Researcher: The target is salivary C-type lectin 2 from Aedini mosquitoes: MKLLLSFALLGLVACQEKCDSQNKYCFPNEVATWTGAVEYCLKNGWKLAVVNSEAKQMKIEGLAKNLPEFKNGKVELWIGASDQTKEGHFVWIANGQPIEYANWLPGKPDNKDGKEHCVHLWYEKAKKLNWGWNDVVCTSKRRFVCERKKK

The starting minibinder is: QNYAEWDRRDEEALSLLRKVLFKEKLGYVPEGDPADFMTPEERAEAEAHFQAVEKRILAAVREQRAAQ

A model of the two together, with the target as the first chain:
């Protein structure tokens, strides 16, 4: 009984970090630039997460609370949205579709001229930031979430 | 049929990734194809970078399919 619980716990942690067919989302234990995250997910047969509904947003939030970064009070996760392909127009890199559902943090994106930004989820307890979207420099490094490709 | 559909979806994502990588090399977002705003040397470097990324992705995906 206790051995089975220990193996189940190890399997649960491995499933969250590994991109396998059992989970819809994975949180690789790596940091990358936004394009590095895109490549990582694609190499595993997955895609940088397309967070195009509240249901997906809520699911990712719930799973991300299992990350050690959450216990430390700050989680920053790349998602698959960027306006680098057409400035001022955020699209999902996996399919080129424009963002319709969005969960921007208050005042985001801040619409500064000439910026090319990539989107991350941002939780920070000390700043009362609660999993909203933020645009940031695409070459900065942070963790990311991959989404399983459909059939 | 399914093969053609699979190629189209992957091709779209890779095409968008190419544009993103080219814009990172260029340092700004031009109106139009970023390659047209590069010197021949800059374009060759950006293309080589993208081709290396593309090769890694496609090889890894092919390995996964072969293992199943």
């Amino acid at each position: 009984m206790k051995l089975l619980l220990s193996f189940a716990l190890l399997g649960l942690v491995a499933c969250q970090e590994k991109c396998d067919s059992q989970n819809k989302y994975c949180f690789p234990n790596e940091v990358a630039t936004w394009t590095g995250a895109v490549e990582y997910c694609l190499k595993n047969g997955w895609k940088l997460a397309v967070v195009n509904s509240e249901a997906k947003q809520m699911k990712i939030e719930g799973l991300a609370k299992n990350l050690p970064e959450f216990k430390n009070g700050k989680v920053e996760l790349w998602i698959g949205a960027s306006d680098q392909t057409k400035e001022g127009h955020f699209v999902w890199i996996a399919n080129g579709q424009p963002i319709e559902y969005a969960n921007w943090l208050p005042g985001k994106p801040d619409n500064k001229d000439g910026k090319e930004h990539c989107v991350h989820l941002w939780y920070e307890k000390a700043k009362k930031l609660n999993w909203g979207w933020n645009d940031v420099v695409c070459t900065s490094k942070r963790r990311f979430v991959c989404e399983r490709k459909k059939k | 049929q399914n093969y053609a559909e699979w190629d189209r979806r992957d091709e779209e994502a890779l095409s968008l990734l190419r544009k993103v990588l080219f814009k990172e090399k260029l340092g700004y977002v031009p109106e139009g194809d970023p390659a047209d705003f590069m010197t021949p040397e800059e374009r060759a470097e950006a293309e080589a970078h993208f081709q290396a990324v593309e090769k890694r992705i496609l090889a890894a995906v092919r390995e996964q399919r072969a293992a199943q």

Modeller: All structures and binding effects here are computed, and would need experiments to confirm them.

Researcher: Binder A13 rests against target A94, and binder R56 forms a salt bridge with target E39. What is the net effect of A13Q with R56L?

Modeller: A large net loss in predicted binding. No reliable pose emerges. Crowding at position 13 or losing the salt bridge could be responsible, but this round cannot separate them.

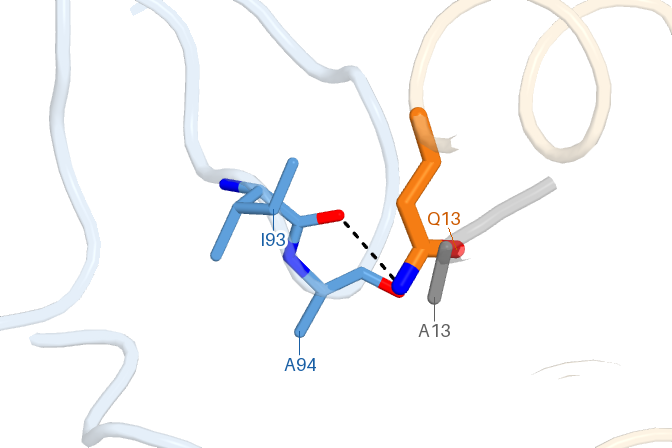
A13Q beside target I93 and A94, with the old side chain gray, the new one orange and target residues blue. Dashes in these pictures mark polar contacts in a single prediction; the text counts only contacts that most of the models share.

Researcher: Binder D10 pairs with target K149, and binder L16 touches target I93. Do D10P and L16V together diminish binding?

Modeller: Yes, predicted binding is diminished. Valine still reaches I93, but proline finds no steady partner and the pose shifts. Proline may disturb the first helix, though either mutation could contribute.

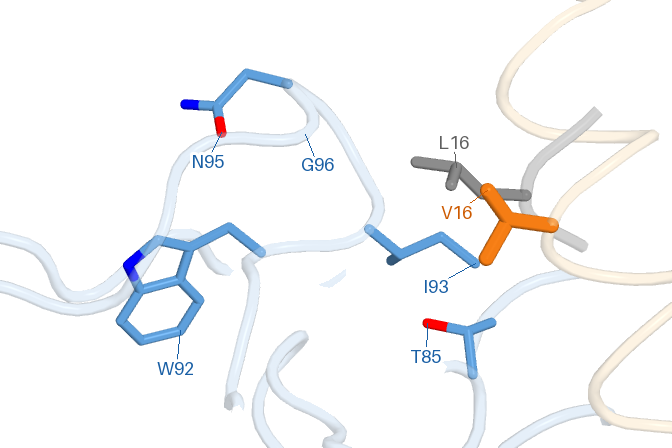
L16V near target T85, W92 and I93.

Researcher: Binder E24 only grazes target T35, Q84 and C138. After E24N, does binding go down?

Modeller: Yes, it is predicted to go down. Asparagine still brushes T35 and Q84, but binder K23 loses its hydrogen bonds to the backbone of target Q84 and T85, suggesting an indirect cost.

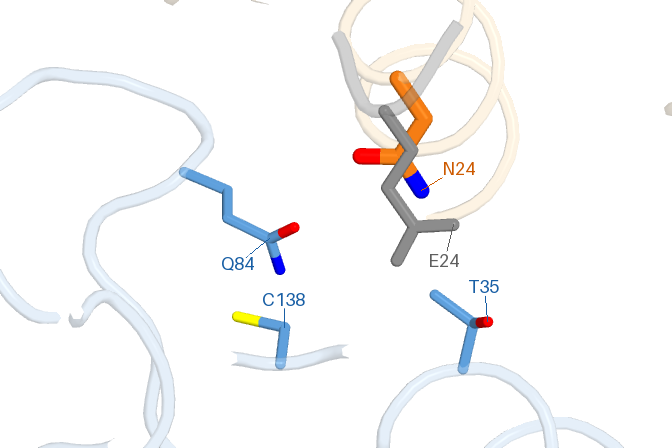
E24N with target T35, Q84 and C138.

Researcher: Binder V20 sits against target W34 and Q84. Identify the impact of V20K.

Modeller: Computed binding strength decreases sharply, and the binder cannot be placed with confidence. A long, charged side chain probably suits the aromatic surface of W34 poorly.

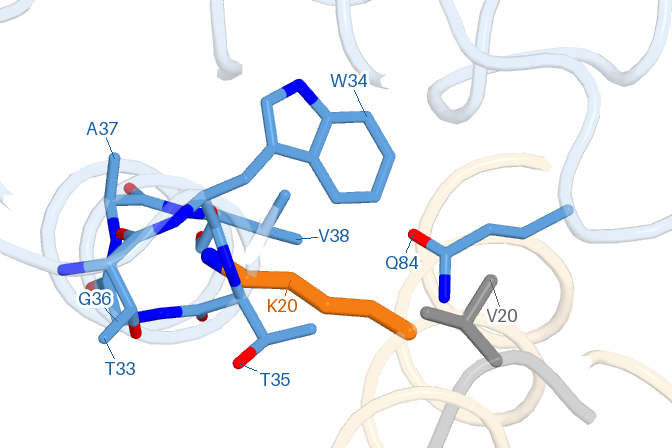
V20K laid onto the earlier pose, near target W34, T35 and Q84.

Researcher: Does E24Y, at that lightly touching binder glutamate, push affinity up or down?

Modeller: Far down, in the prediction. There is no dependable pose, perhaps because the ring is too bulky beside the target loop carrying Q84.

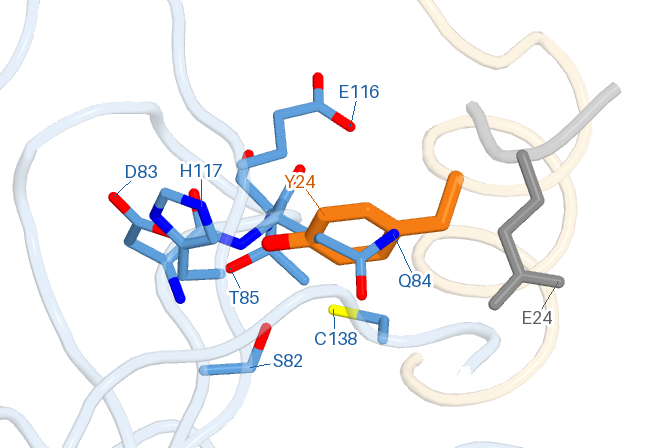
E24Y laid onto the earlier pose, near target Q84, H117 and C138.

Researcher: Binder W6, in the first helix, has no lasting target contact. What is the net effect of W6D?

Modeller: A net gain in predicted binding, so W6D enters the working design. Aspartate only just reaches target K149. Replacing an unused hydrophobic ring with a negative charge near that lysine may help.

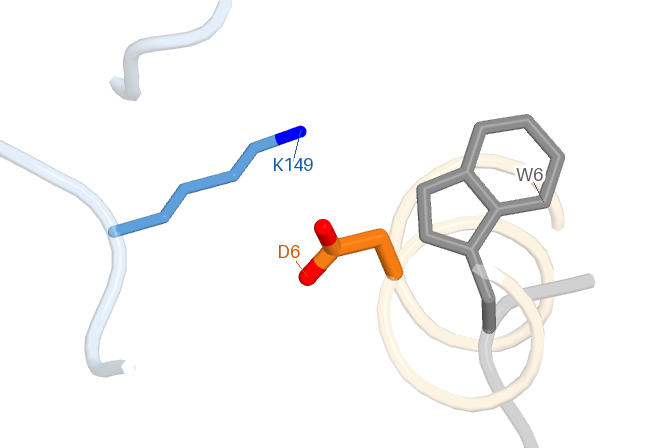
W6D with target K149.

Researcher: In the second helix, binder Q64 hydrogen-bonds to the backbone of target K43 and leans on target N44. Does Q64K diminish binding?

Modeller: No, modelled binding is enhanced, and the mutation is kept. Lysine stays against N44 but gives up the hydrogen bond, so the contacts do not explain the gain.

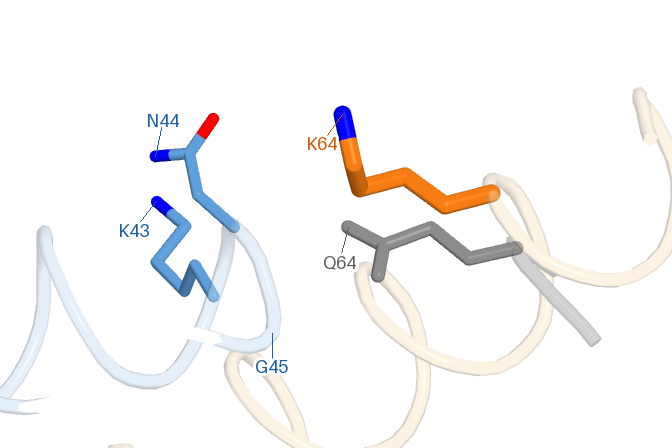
Q64K beside target K43, N44 and G45.

Researcher: Does binding go down when D10F replaces the binder aspartate paired with target K149?

Modeller: Yes, predicted binding drops steeply. Phenylalanine trades the salt bridge for contact with target L42, and binder A13 leaves target A94. The ring may wedge the surfaces apart.

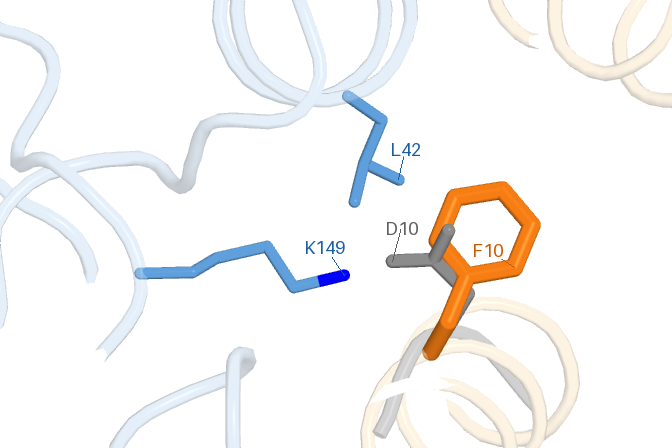
D10F with target L42 and K149.

Researcher: Identify the impact of D10L, which replaces the same salt-bridging aspartate.

Modeller: Predicted binding strength is essentially unaffected, and D10 stays. Leucine also meets target L42, without dislodging binder A13. The salt bridge thus seems replaceable, which points to shape or bulk as phenylalanine's problem.

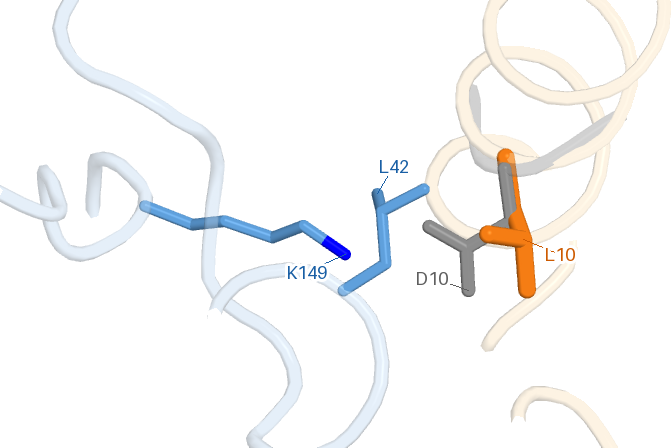
D10L with target L42 and K149.

Researcher: In the working design, binder A13 nestles against target L42 and A94. Does A13D push affinity up or down?

Modeller: Down, as modelled. Aspartate gains a salt bridge to target K149, but binder L17 loses contact with target T35. The new charge pair probably cannot repay the cost of putting a carboxylate in a snug, nonpolar spot.

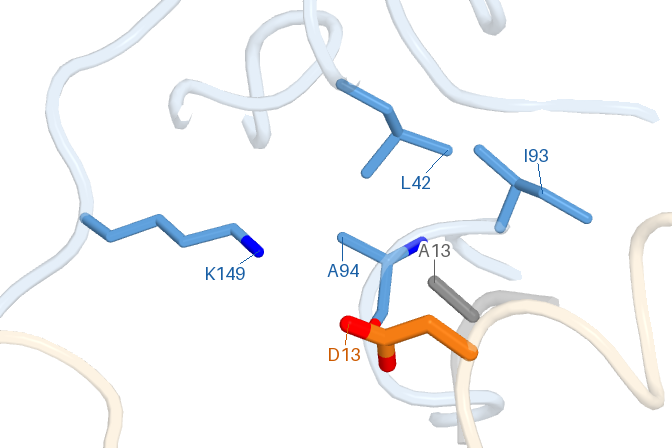
A13D among target L42, I93, A94 and K149.

Researcher: Binder K64 lies against target N44. What is the net effect of K64N?

Modeller: A net loss in computed binding. Asparagine bonds to the backbone of target K43 but no longer lies against N44, and binder A13 loses target A94. Reaching N44 may matter more than that backbone bond.

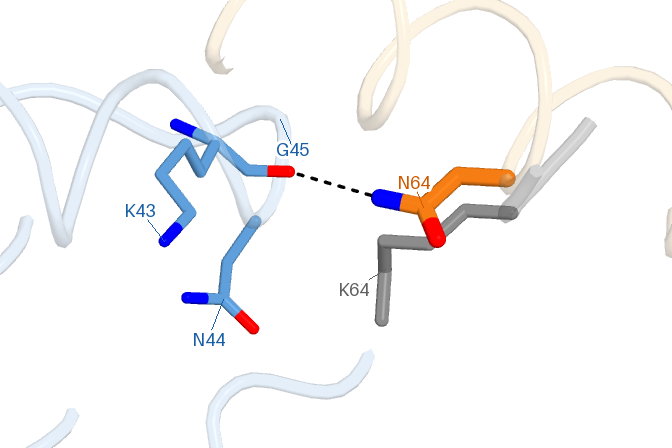
K64N beside target K43, N44 and G45.

Researcher: Binder K23 lies along target Q84 and T85, bonding to both backbones, while binder A60 touches target K43. Do K23S and A60G together diminish binding?

Modeller: No, predicted binding is enhanced, and both join the working design. Serine keeps the Q84 bond, and glycine hardly meets K43. Binder V61 gains a backbone-to-backbone hydrogen bond with target K43, and binder K64 gains a hydrogen bond to target N44. Losing the methyl group may let the second helix settle closer, but neither mutation can be credited alone.

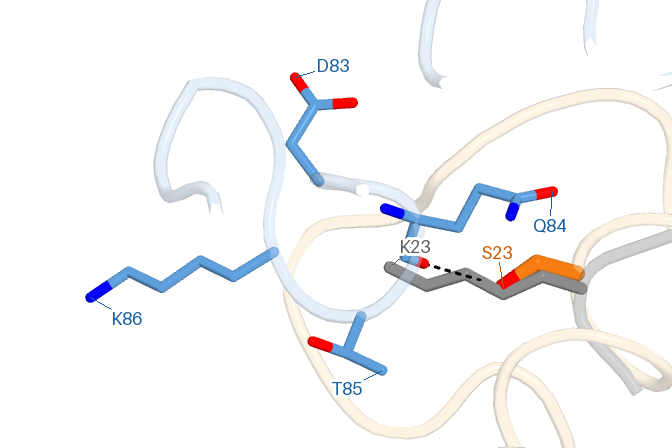
K23S with target D83, Q84, T85 and K86.

Researcher: Binder I57 fits against target E39, L42 and K43. After I57H, does binding go down?

Modeller: Yes, it is expected to fall. Histidine touches L42 and bonds to its backbone, but loses the other contacts, and binder K64 loses its bond to target N44. Isoleucine's branched, nonpolar shape probably covers this target helix better.

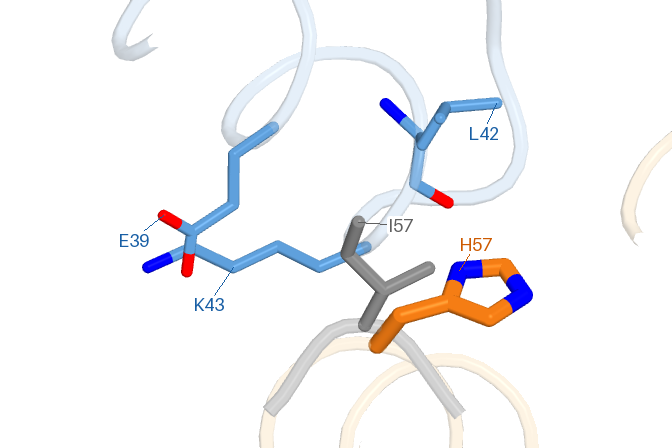
I57H against target E39, L42 and K43.

Researcher: Binder R56 pairs with target E39, and binder K64 touches and bonds to target N44. Identify the impact of R56E with K64Y.

Modeller: Predicted binding strength decreases greatly. The binder adopts a different pose, with glutamate meeting target L42 and K149, and tyrosine against target N95 and Q97. Repulsion from E39 is a plausible cause, though tyrosine may contribute.

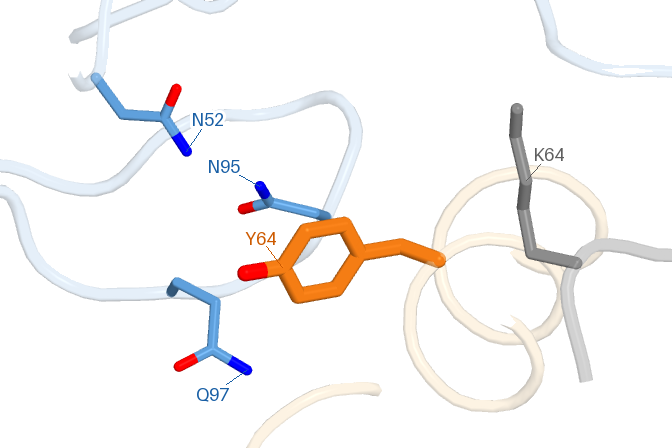
K64Y near target N52, N95 and Q97, with the old binder laid onto the new pose.

Researcher: Does K64Q, replacing the lysine bonded to target N44, push affinity up or down?

Modeller: Neither direction, the prediction suggests, so K64 stays. Glutamine retains contact with N44 without the hydrogen bond. Lysine's earlier advantage may depend on the surrounding residues, which have since changed.

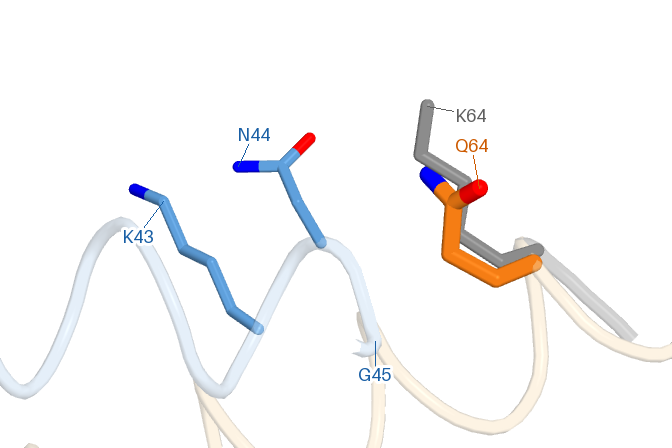
K64Q beside target K43, N44 and G45.

Researcher: Binder V20 still contacts target W34 and Q84. What is the net effect of V20A?

Modeller: Essentially no net effect on predicted binding, and V20 stays. Alanine keeps Q84 but loses W34, and binder A13 leaves target A94. In possible compensation, binder L16 reaches target T85 and binder E24 hydrogen-bonds to target T35.

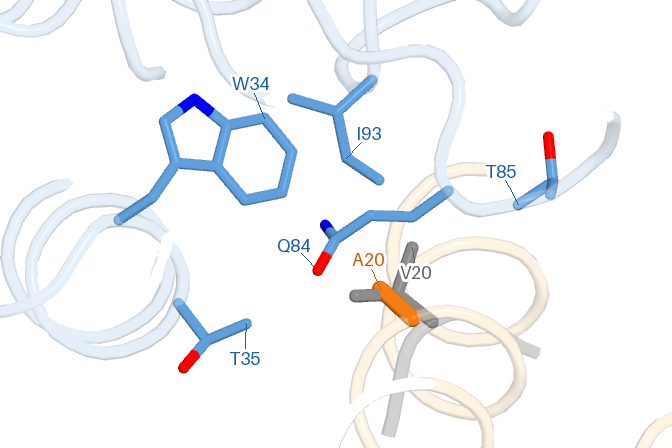
V20A near target W34, T35 and Q84.

Researcher: Which design ranks best overall?

Modeller: The one carrying W6D, K23S, A60G and Q64K, which has a confidently modelled interface and is predicted to bind far better than the start: QNYAEDDRRDEEALSLLRKVLFSEKLGYVPEGDPADFMTPEERAEAEAHFQAVEKRILAGVREKRAAQ

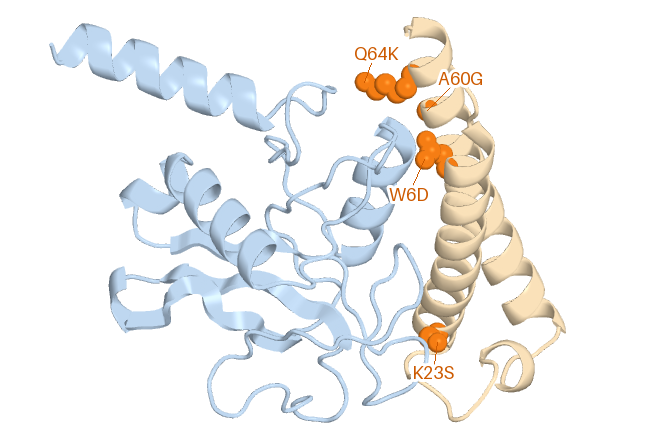
The final complex, with the target pale blue, the binder pale orange and side chains that differ from the start as orange spheres.

Researcher: What does this target want from a binder?

Modeller: The predictions favor a nonpolar face on the binder's first helix: A13 against target A94, L16 against target I93, L17 and L21 around target T35, and valine or alanine at position 20 by target Q84. Near target K149 and L42, they favor aspartate over tryptophan at binder position 6 and accept aspartate or leucine at 10.

On the second helix, they favor isoleucine at 57 across target E39, L42 and K43, and lysine or glutamine at 64 reaching target N44. Binder R56 opposite target E39 looks worth keeping, although it is never changed alone. Serine at binder position 23 and glycine at 60 are favored as a pair.

The predictions argue against aspartate at binder position 13, lysine at 20, phenylalanine and possibly proline at 10, and asparagine or tyrosine in place of E24, light as its contacts are. At 13, 57 and 64, a new polar bond that comes at the expense of existing packing goes with weaker predicted binding.